Biochemist: What surface does this nanobody cover on the bacterial nucleoid-associated protein B1H09_07065?

The target is: MKKMMAQAQKMQQDMMKAQEELAQERVEGSSGGGMVKVTVTGQSDVVGIKISPEVVDPEDVEMLEDMILAAVHDAVEKSKTVAEKKMGRLGVPGGLGGLM

The starting nanobody is: EVQVVESGGGLVQPGGSLRLSCAASGFTFSENLVLLGWYRQAPGNQHERVAIILEDGTTYYPDSVKGRFTISRDNAKNTGYLQMNSLKSEDTAVYYCATLASNEGGIAKDYWGQGTQVTVSS

Predicted complex (target, then binder):
């Protein structure tokens, strides 16, 4: 029983360390071939957006909204893959780690 | 499944012309296309955007190709084009077509082709 609890505590410490490392990772997503770029952390927190002036049109804000959504989703999908890889190296199945 | 396929690359002399095609399937330009772009990459360089066309038909070009390259699309054929005139040796690259489009009302995504080689050499 004490040996099993020590193993559980070690796993928790490893997962917490992996989460801290993910927070320092930077993952970039994009849309429009790079005209909108979104940077998220390995925990999928948005930390940056860059927009090319060519796609900023006050008469077509909906296009820009579509491009931003696409870039955010691209970044988040990529960050989930990064997190899944990091948690997989700890033996945590199927990306259950830091993405929740 | 969304696919984008480039064609029309080849070897051409300086001053010559080529027309690249970008055939798309799995979505329609008329309903789903947000923008279409042509990009190129020479060895050792990053991607350079050489043309974009927006869903409303607005086009943009960098100074390096302005006046020589023309992007267009044919919604009925679900195909984009890049007409390249007055080609120079520095235009030698792999050319990629990319579309930002939605599939079945989902969030739009970039779809890239595999590229087509353009070589400008005497």
């Amino acid at each position: 029983m004490k040996k099993m609890m020590a193993q559980a505590q070690k796993m928790q410490q490893d997962m917490m360390k992996a989460q801290e490392e993910l927070a320092q990772e930077r993952v970039e997503g994009s849309s429009g071939g790079g005209m909108v770029k979104v940077t998220v952390t390995g925990q999928s927190d948005v930390v940056g957006i860059k927009i090319s002036p060519e796609v900023v049109d006050p008469e077509d804000v909906e296009m820009l909204e579509d491009m931003i959504l696409a870039a955010v989703h691209d970044a988040v999908e990529k960050s989930k893959t990064v997190a899944e890889k990091k948690m997989g190296r700890l033996g945590v199945p199927g990306g259950l780690g830091g993405l929740m | 499944e969304v696919q984008v396929v480039e064609s029309g690359g080849g070897l051409v002399q300086p001053g010559g012309s080529l027309r690249l095609s970008c055939a798309a399937s799995g979505f329609t330009f008329s309903e789903n296309l947000v923008l279409l772009g042509w990009y190129r990459q020479a060895p050792g360089n990053q991607h350079e955007r050489v043309a974009i066309i927006l869903e409303d038909g607005t086009t943009y070009y960098p100074d390096s190709v302005k006046g020589r390259f023309t992007i267009s699309r044919d919604n009925a054929k679900n195909t984009g084009y890049l007409q390249m005139n007055s080609l120079k040796s520095e235009d030698t690259a792999v050319y990629y077509c990319a579309t930002l489009a939605s599939n079945e009302g989902g969030i739009a995504k970039d779809y890239w082709g595999q590229g087509t080689q353009v070589t400008v050499s005497s």

Structural biologist: It covers the target's Gly32–Gly33 turn, nearby Met35, an acidic stretch from Glu54 to Asp60, and a helix bearing Met63, Asp66 and Met67. Numbering is sequential along each chain, without an antibody scheme. All structures and binding outcomes here are computed, and none has been measured. Each candidate mutates the baseline, the best nanobody so far, and is compared with it.

Biochemist: Does tyrosine 60 to arginine improve recognition of the target?

Structural biologist: Yes, predicted recognition improves, making this the baseline. Both residues touch target Glu54 and hydrogen-bond to its backbone, so the benefit may come from positive charge near an acidic patch.

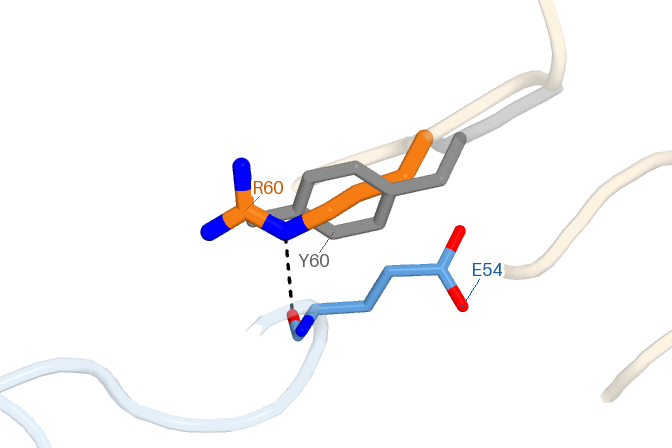
Tyrosine 60 (gray, old) to arginine (orange, new), beside Glu54 (blue, target). In every panel, a dashed line is a polar contact in that particular model; the text follows the consensus of the predictions, so the two can differ.

Biochemist: Do aspartate 56 to arginine and serine 102 to lysine push affinity up or down?

Structural biologist: Far up, in the prediction, and both join the baseline. Arg56 rests against target Asp60, replacing a negative charge near Asp57 and Asp60. Lys102 forms a salt bridge with target Asp66, where serine had no stable contact. Either mutation could drive the gain.

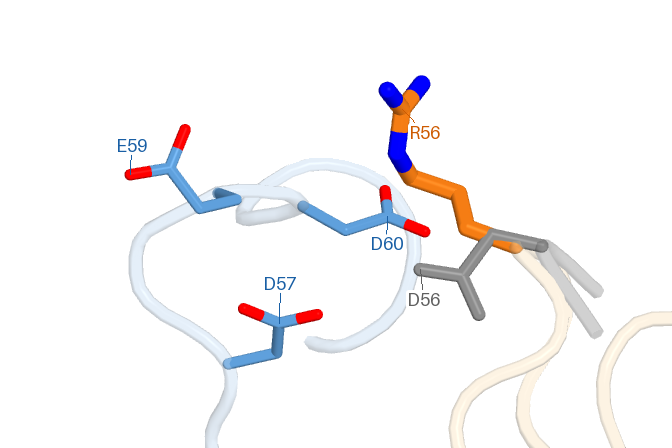
Aspartate 56 to arginine, with target Asp57, Glu59 and Asp60.

Biochemist: Do arginine 60 to tyrosine and alanine 108 to methionine make a weaker binder?

Structural biologist: Yes, it is predicted to be weaker. Met108 reaches target Asp66 and Ala70, whereas alanine only grazed Ala70, but that apparently cannot offset giving up Arg60.

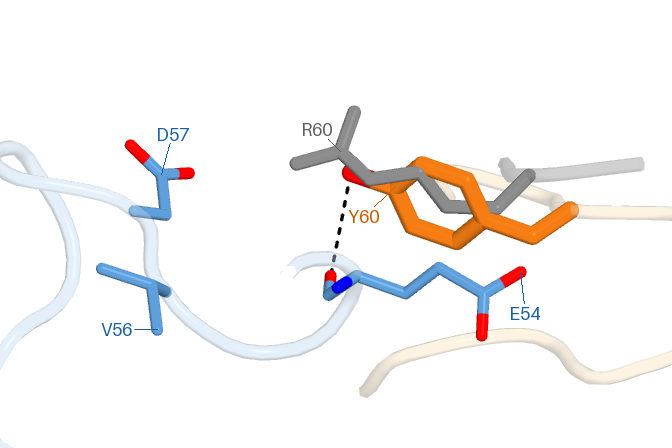
Arginine 60 to tyrosine, with target Glu54, Val56 and Asp57.

Biochemist: Do valine 34 to leucine and leucine 100 to glutamate render it less effective?

Structural biologist: No, modelled binding is about equal, so the baseline stays. Leu34 firms up a marginal contact with target Met63. Glu100 loses target Met67 but hydrogen-bonds to the Gly32 backbone, possibly an even trade.

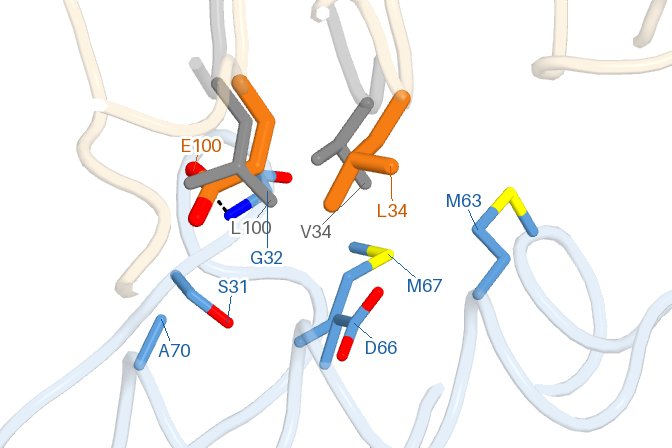
Leucine 100 to glutamate and valine 34 to leucine, with target Gly32, Met63 and Met67.

Biochemist: Does valine 34 to leucine with glutamate 55 to tyrosine improve recognition?

Structural biologist: No, predicted recognition is essentially unaffected. Leu34 leans on target Asp66. Tyr55 keeps contact with target Met63 and removes a negative charge near Asp60 and Asp66, which seems insufficient in this pairing.

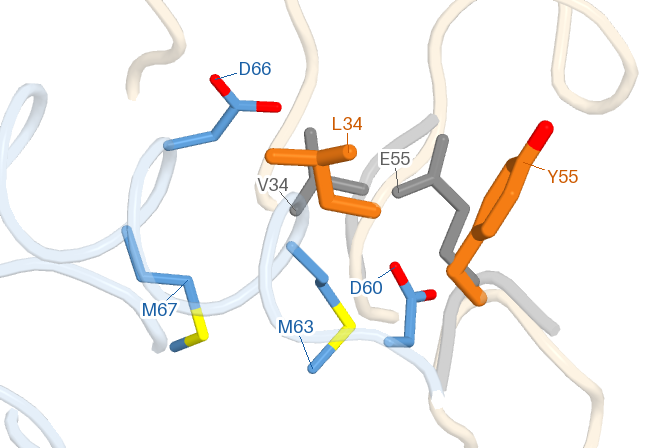
Glutamate 55 to tyrosine and valine 34 to leucine, with target Asp60, Met63 and Asp66.

Biochemist: Which way do glutamate 55 to arginine and arginine 56 to lysine move affinity?

Structural biologist: Up, as modelled, and both enter the baseline. Arg55 still touches target Met63 but turns likely repulsion into salt bridges with Asp60 and Asp66. Lys56 stays against target Asp60 and adds a hydrogen bond to the Glu59 backbone.

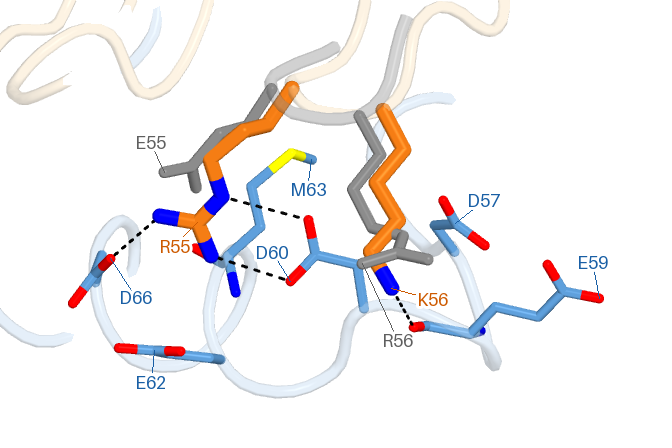
Glutamate 55 to arginine and arginine 56 to lysine, with target Glu59, Asp60 and Asp66.

Biochemist: Do valine 34 to isoleucine and aspartate 110 to glutamine weaken binding?

Structural biologist: Yes, predicted binding is far weaker. Position 34 still touches target Asp66. Gln110 keeps the hydrogen bonds to the target's glycine turn but loses Ser31. Such small contact changes hardly explain the drop.

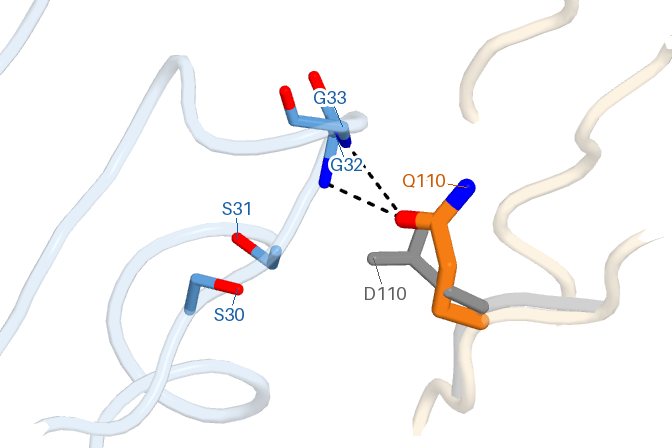
Aspartate 110 to glutamine, with target Ser31, Gly32 and Gly33.

Biochemist: Is the binder less effective with valine 34 to lysine and leucine 100 to isoleucine?

Structural biologist: Yes, by prediction. Lys34 gains a salt bridge to target Asp66, but binder Arg55 switches from Asp66 to Glu62, suggesting competition. Ile100 also loses target Ser31 and Met67.

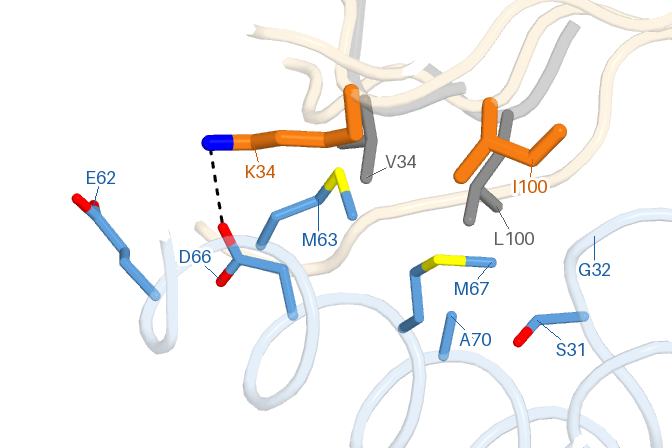
Leucine 100 to isoleucine and valine 34 to lysine, with target Ser31, Asp66 and Met67.

Biochemist: Do leucine 54 to tryptophan and lysine 109 to threonine confer better recognition?

Structural biologist: No, computed recognition worsens. Trp54 keeps target Met63 and reaches Glu54 and Val55, while binder Ile52 and Arg60 lose Glu54, perhaps through crowding. Neither residue at 109 makes a lasting contact.

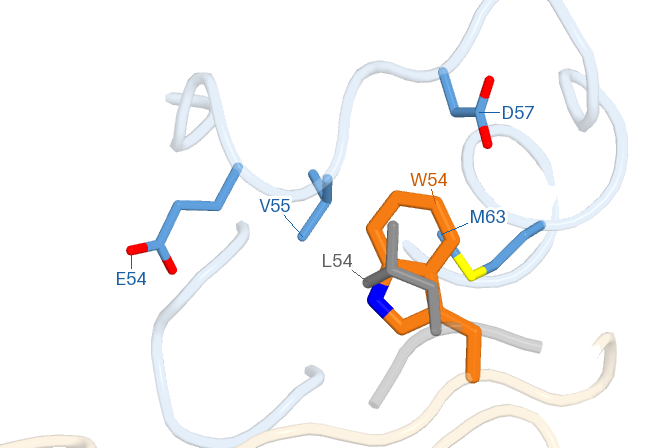
Leucine 54 to tryptophan, with target Glu54, Val55 and Met63.

Biochemist: Do leucine 35 to tyrosine and lysine 56 to asparagine raise or lower affinity?

Structural biologist: They lower predicted affinity, although Tyr35 adds contacts with target Met35 and Val55. Asn56 gives up a positive charge and exchanges target Glu59 and Asp60 for a hydrogen bond to Asp57. This pair alone cannot assign blame.

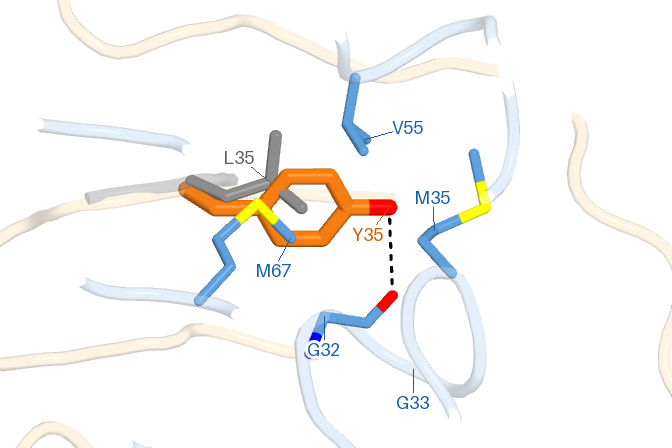
Leucine 35 to tyrosine, with target Gly32, Met35 and Val55.

Biochemist: Is binding weaker with arginine 55 to leucine and arginine 60 to asparagine?

Structural biologist: Yes, it is expected to be weaker. Leu55 cannot form the salt bridges to target Asp60 and Asp66, and Asn60 loses hydrogen bonds to the target backbone at Glu54 and Val56. Both losses plausibly matter.

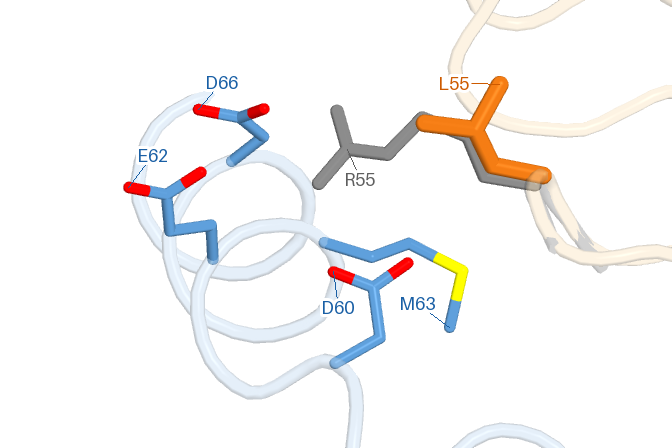
Arginine 55 to leucine, with target Asp60, Met63 and Asp66.

Biochemist: Do lysine 56 to serine and alanine 101 to valine make it less effective?

Structural biologist: No, it is modelled as about equally effective, and the baseline stands. Ser56 trades target Glu59 and Asp60 for a hydrogen bond to Asp57, while position 101 remains without a stable contact. Positive charge at 56 therefore looks dispensable.

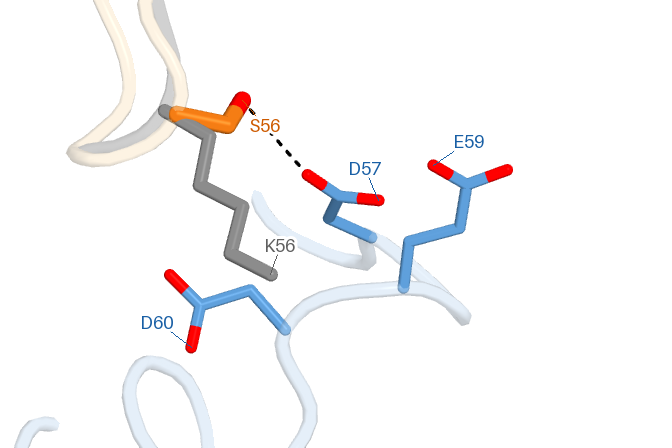
Lysine 56 to serine, with target Asp57, Glu59 and Asp60.

Biochemist: Does recognition improve with arginine 55 to lysine and leucine 100 to alanine?

Structural biologist: No, predicted recognition worsens. Lys55 keeps the charge but neither salt bridge, perhaps because it lacks arginine's broad guanidinium group. Ala100 also loses target Ser31 and Gly32, so the cost may be shared.

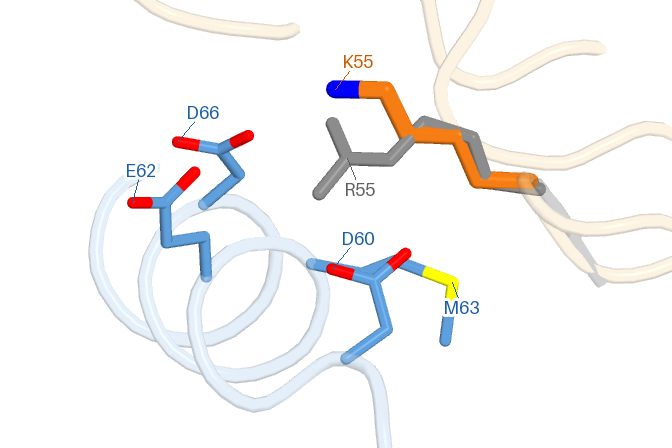
Arginine 55 to lysine, with target Asp60, Met63 and Asp66.

Biochemist: Where do leucine 54 to isoleucine and lysine 102 to glutamine push affinity?

Structural biologist: Down, as computed. Ile54 retains target Met63, but Gln102 loses the salt bridge to target Asp66, and binder Arg55 loses its bridge to Asp60. Reduced charge pairing is a likely cause.

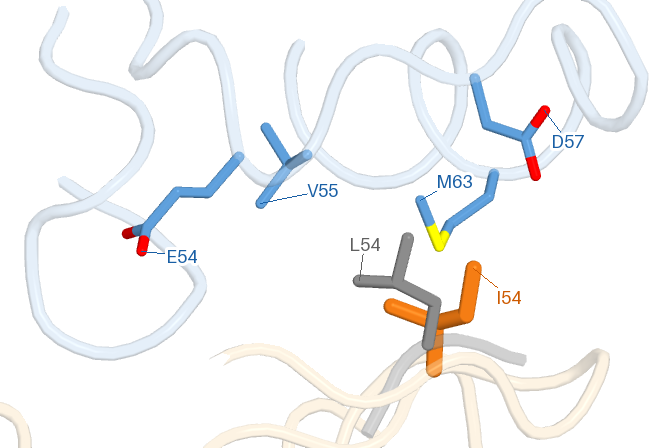
Leucine 54 to isoleucine, with target Val55 and Met63.

Biochemist: Does leucine 35 to tyrosine alone make a weaker binder?

Structural biologist: Yes, predicted binding weakens. Tyrosine keeps target Gly32 and Met67, adds Met35 and Val55, and hydrogen-bonds to the Gly32 backbone. The contacts don't explain the loss, but here it belongs to this mutation.

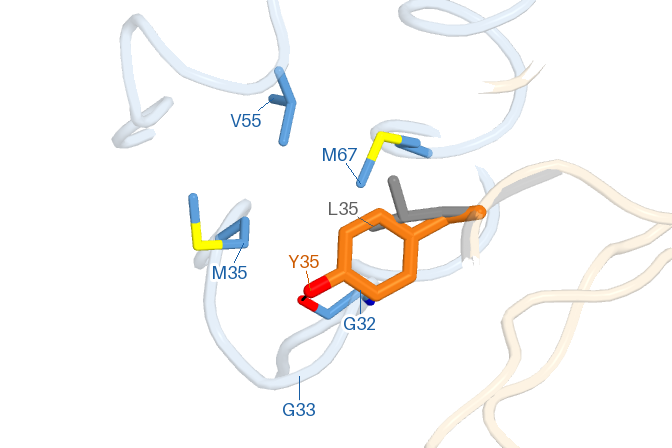
Leucine 35 to tyrosine, with target Gly32, Met35, Val55 and Met67.

Biochemist: Do arginine 55 to valine and tyrosine 61 to lysine render it less effective?

Structural biologist: Yes, less effective in the model. Val55 keeps target Met63 but forfeits both salt bridges, probably the larger cost, since Lys61 gives up only a glancing contact with target Glu54.

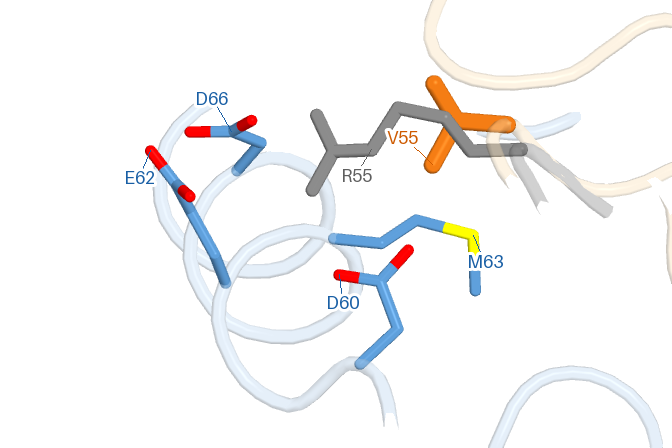
Arginine 55 to valine, with target Asp60, Met63 and Asp66.

Biochemist: Do leucine 54 to isoleucine and aspartate 110 to glycine improve recognition?

Structural biologist: No, predicted recognition worsens sharply. Ile54 adds target Asp57, but Gly110 loses all of aspartate's hold on the turn, and binder Trp112 leaves target Gly33. This suggests that Asp110 is an anchor.

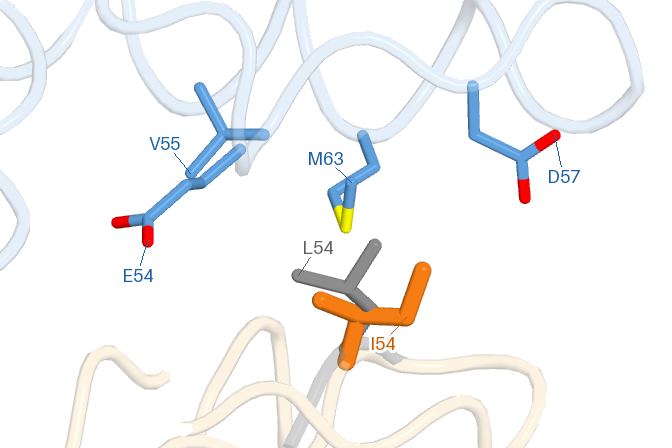
Leucine 54 to isoleucine, with target Asp57 and Met63.

Biochemist: Does affinity rise or fall with leucine 54 to tyrosine and aspartate 110 to glutamine?

Structural biologist: Computed affinity falls steeply. Tyr54 still meets target Met63, while Gln110 loses the hydrogen bond to target Gly33. Every candidate replacing Asp110 fares far worse, which implicates that position, though it is never mutated alone.

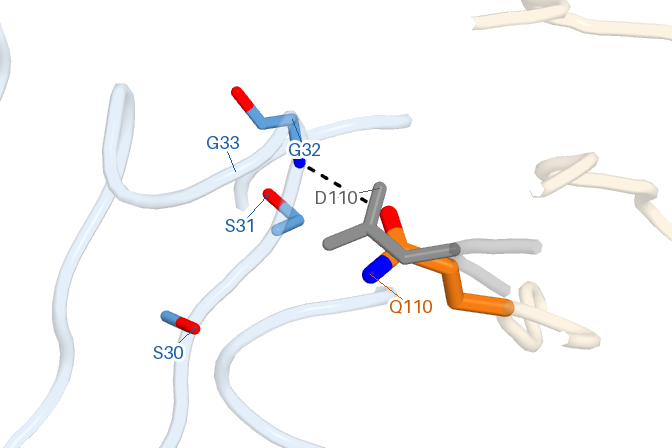
Aspartate 110 to glutamine, with target Ser31, Gly32 and Gly33.

Biochemist: Which candidate is best overall?

Structural biologist: The one carrying Arg55, Lys56, Arg60 and Lys102 as its only mutations. It is predicted to bind far better than the start, with moderate confidence in the modelled interface.

Its sequence is: EVQVVESGGGLVQPGGSLRLSCAASGFTFSENLVLLGWYRQAPGNQHERVAIILRKGTTRYPDSVKGRFTISRDNAKNTGYLQMNSLKSEDTAVYYCATLAKNEGGIAKDYWGQGTQVTVSS

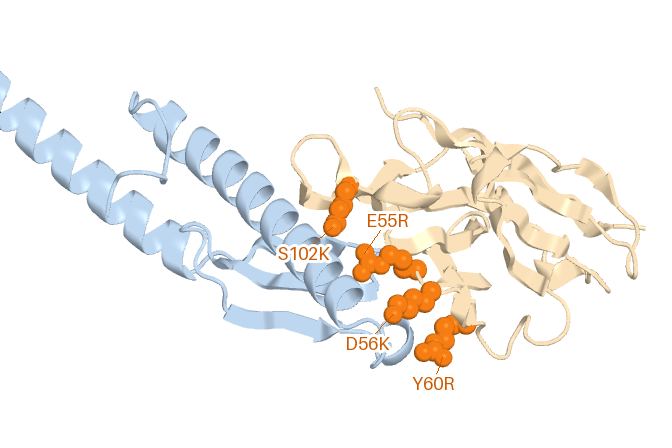
The final complex, with the target pale blue, the binder pale orange and side chains differing from the start as orange spheres.

Biochemist: So what does this target want from a binder?

Structural biologist: The predictions favor well-placed positive charge: Arg55 between target Asp60 and Asp66, Lys102 beside Asp66, and Arg60 near Glu54. Binder position 56 accepts lysine or serine, and seems mainly to need freedom from negative charge. At the target's glycine turn, they favor keeping binder Asp110 and Leu35. Leucine is also the safest choice at binder positions 54 and 100, although glutamate at 100 is tolerated in one pairing.

They disfavor tyrosine at 35 and, judging from paired mutations, acids at 55 and 56, aromatic rings at 54, an extra lysine at 34 and, above all, replacing Asp110.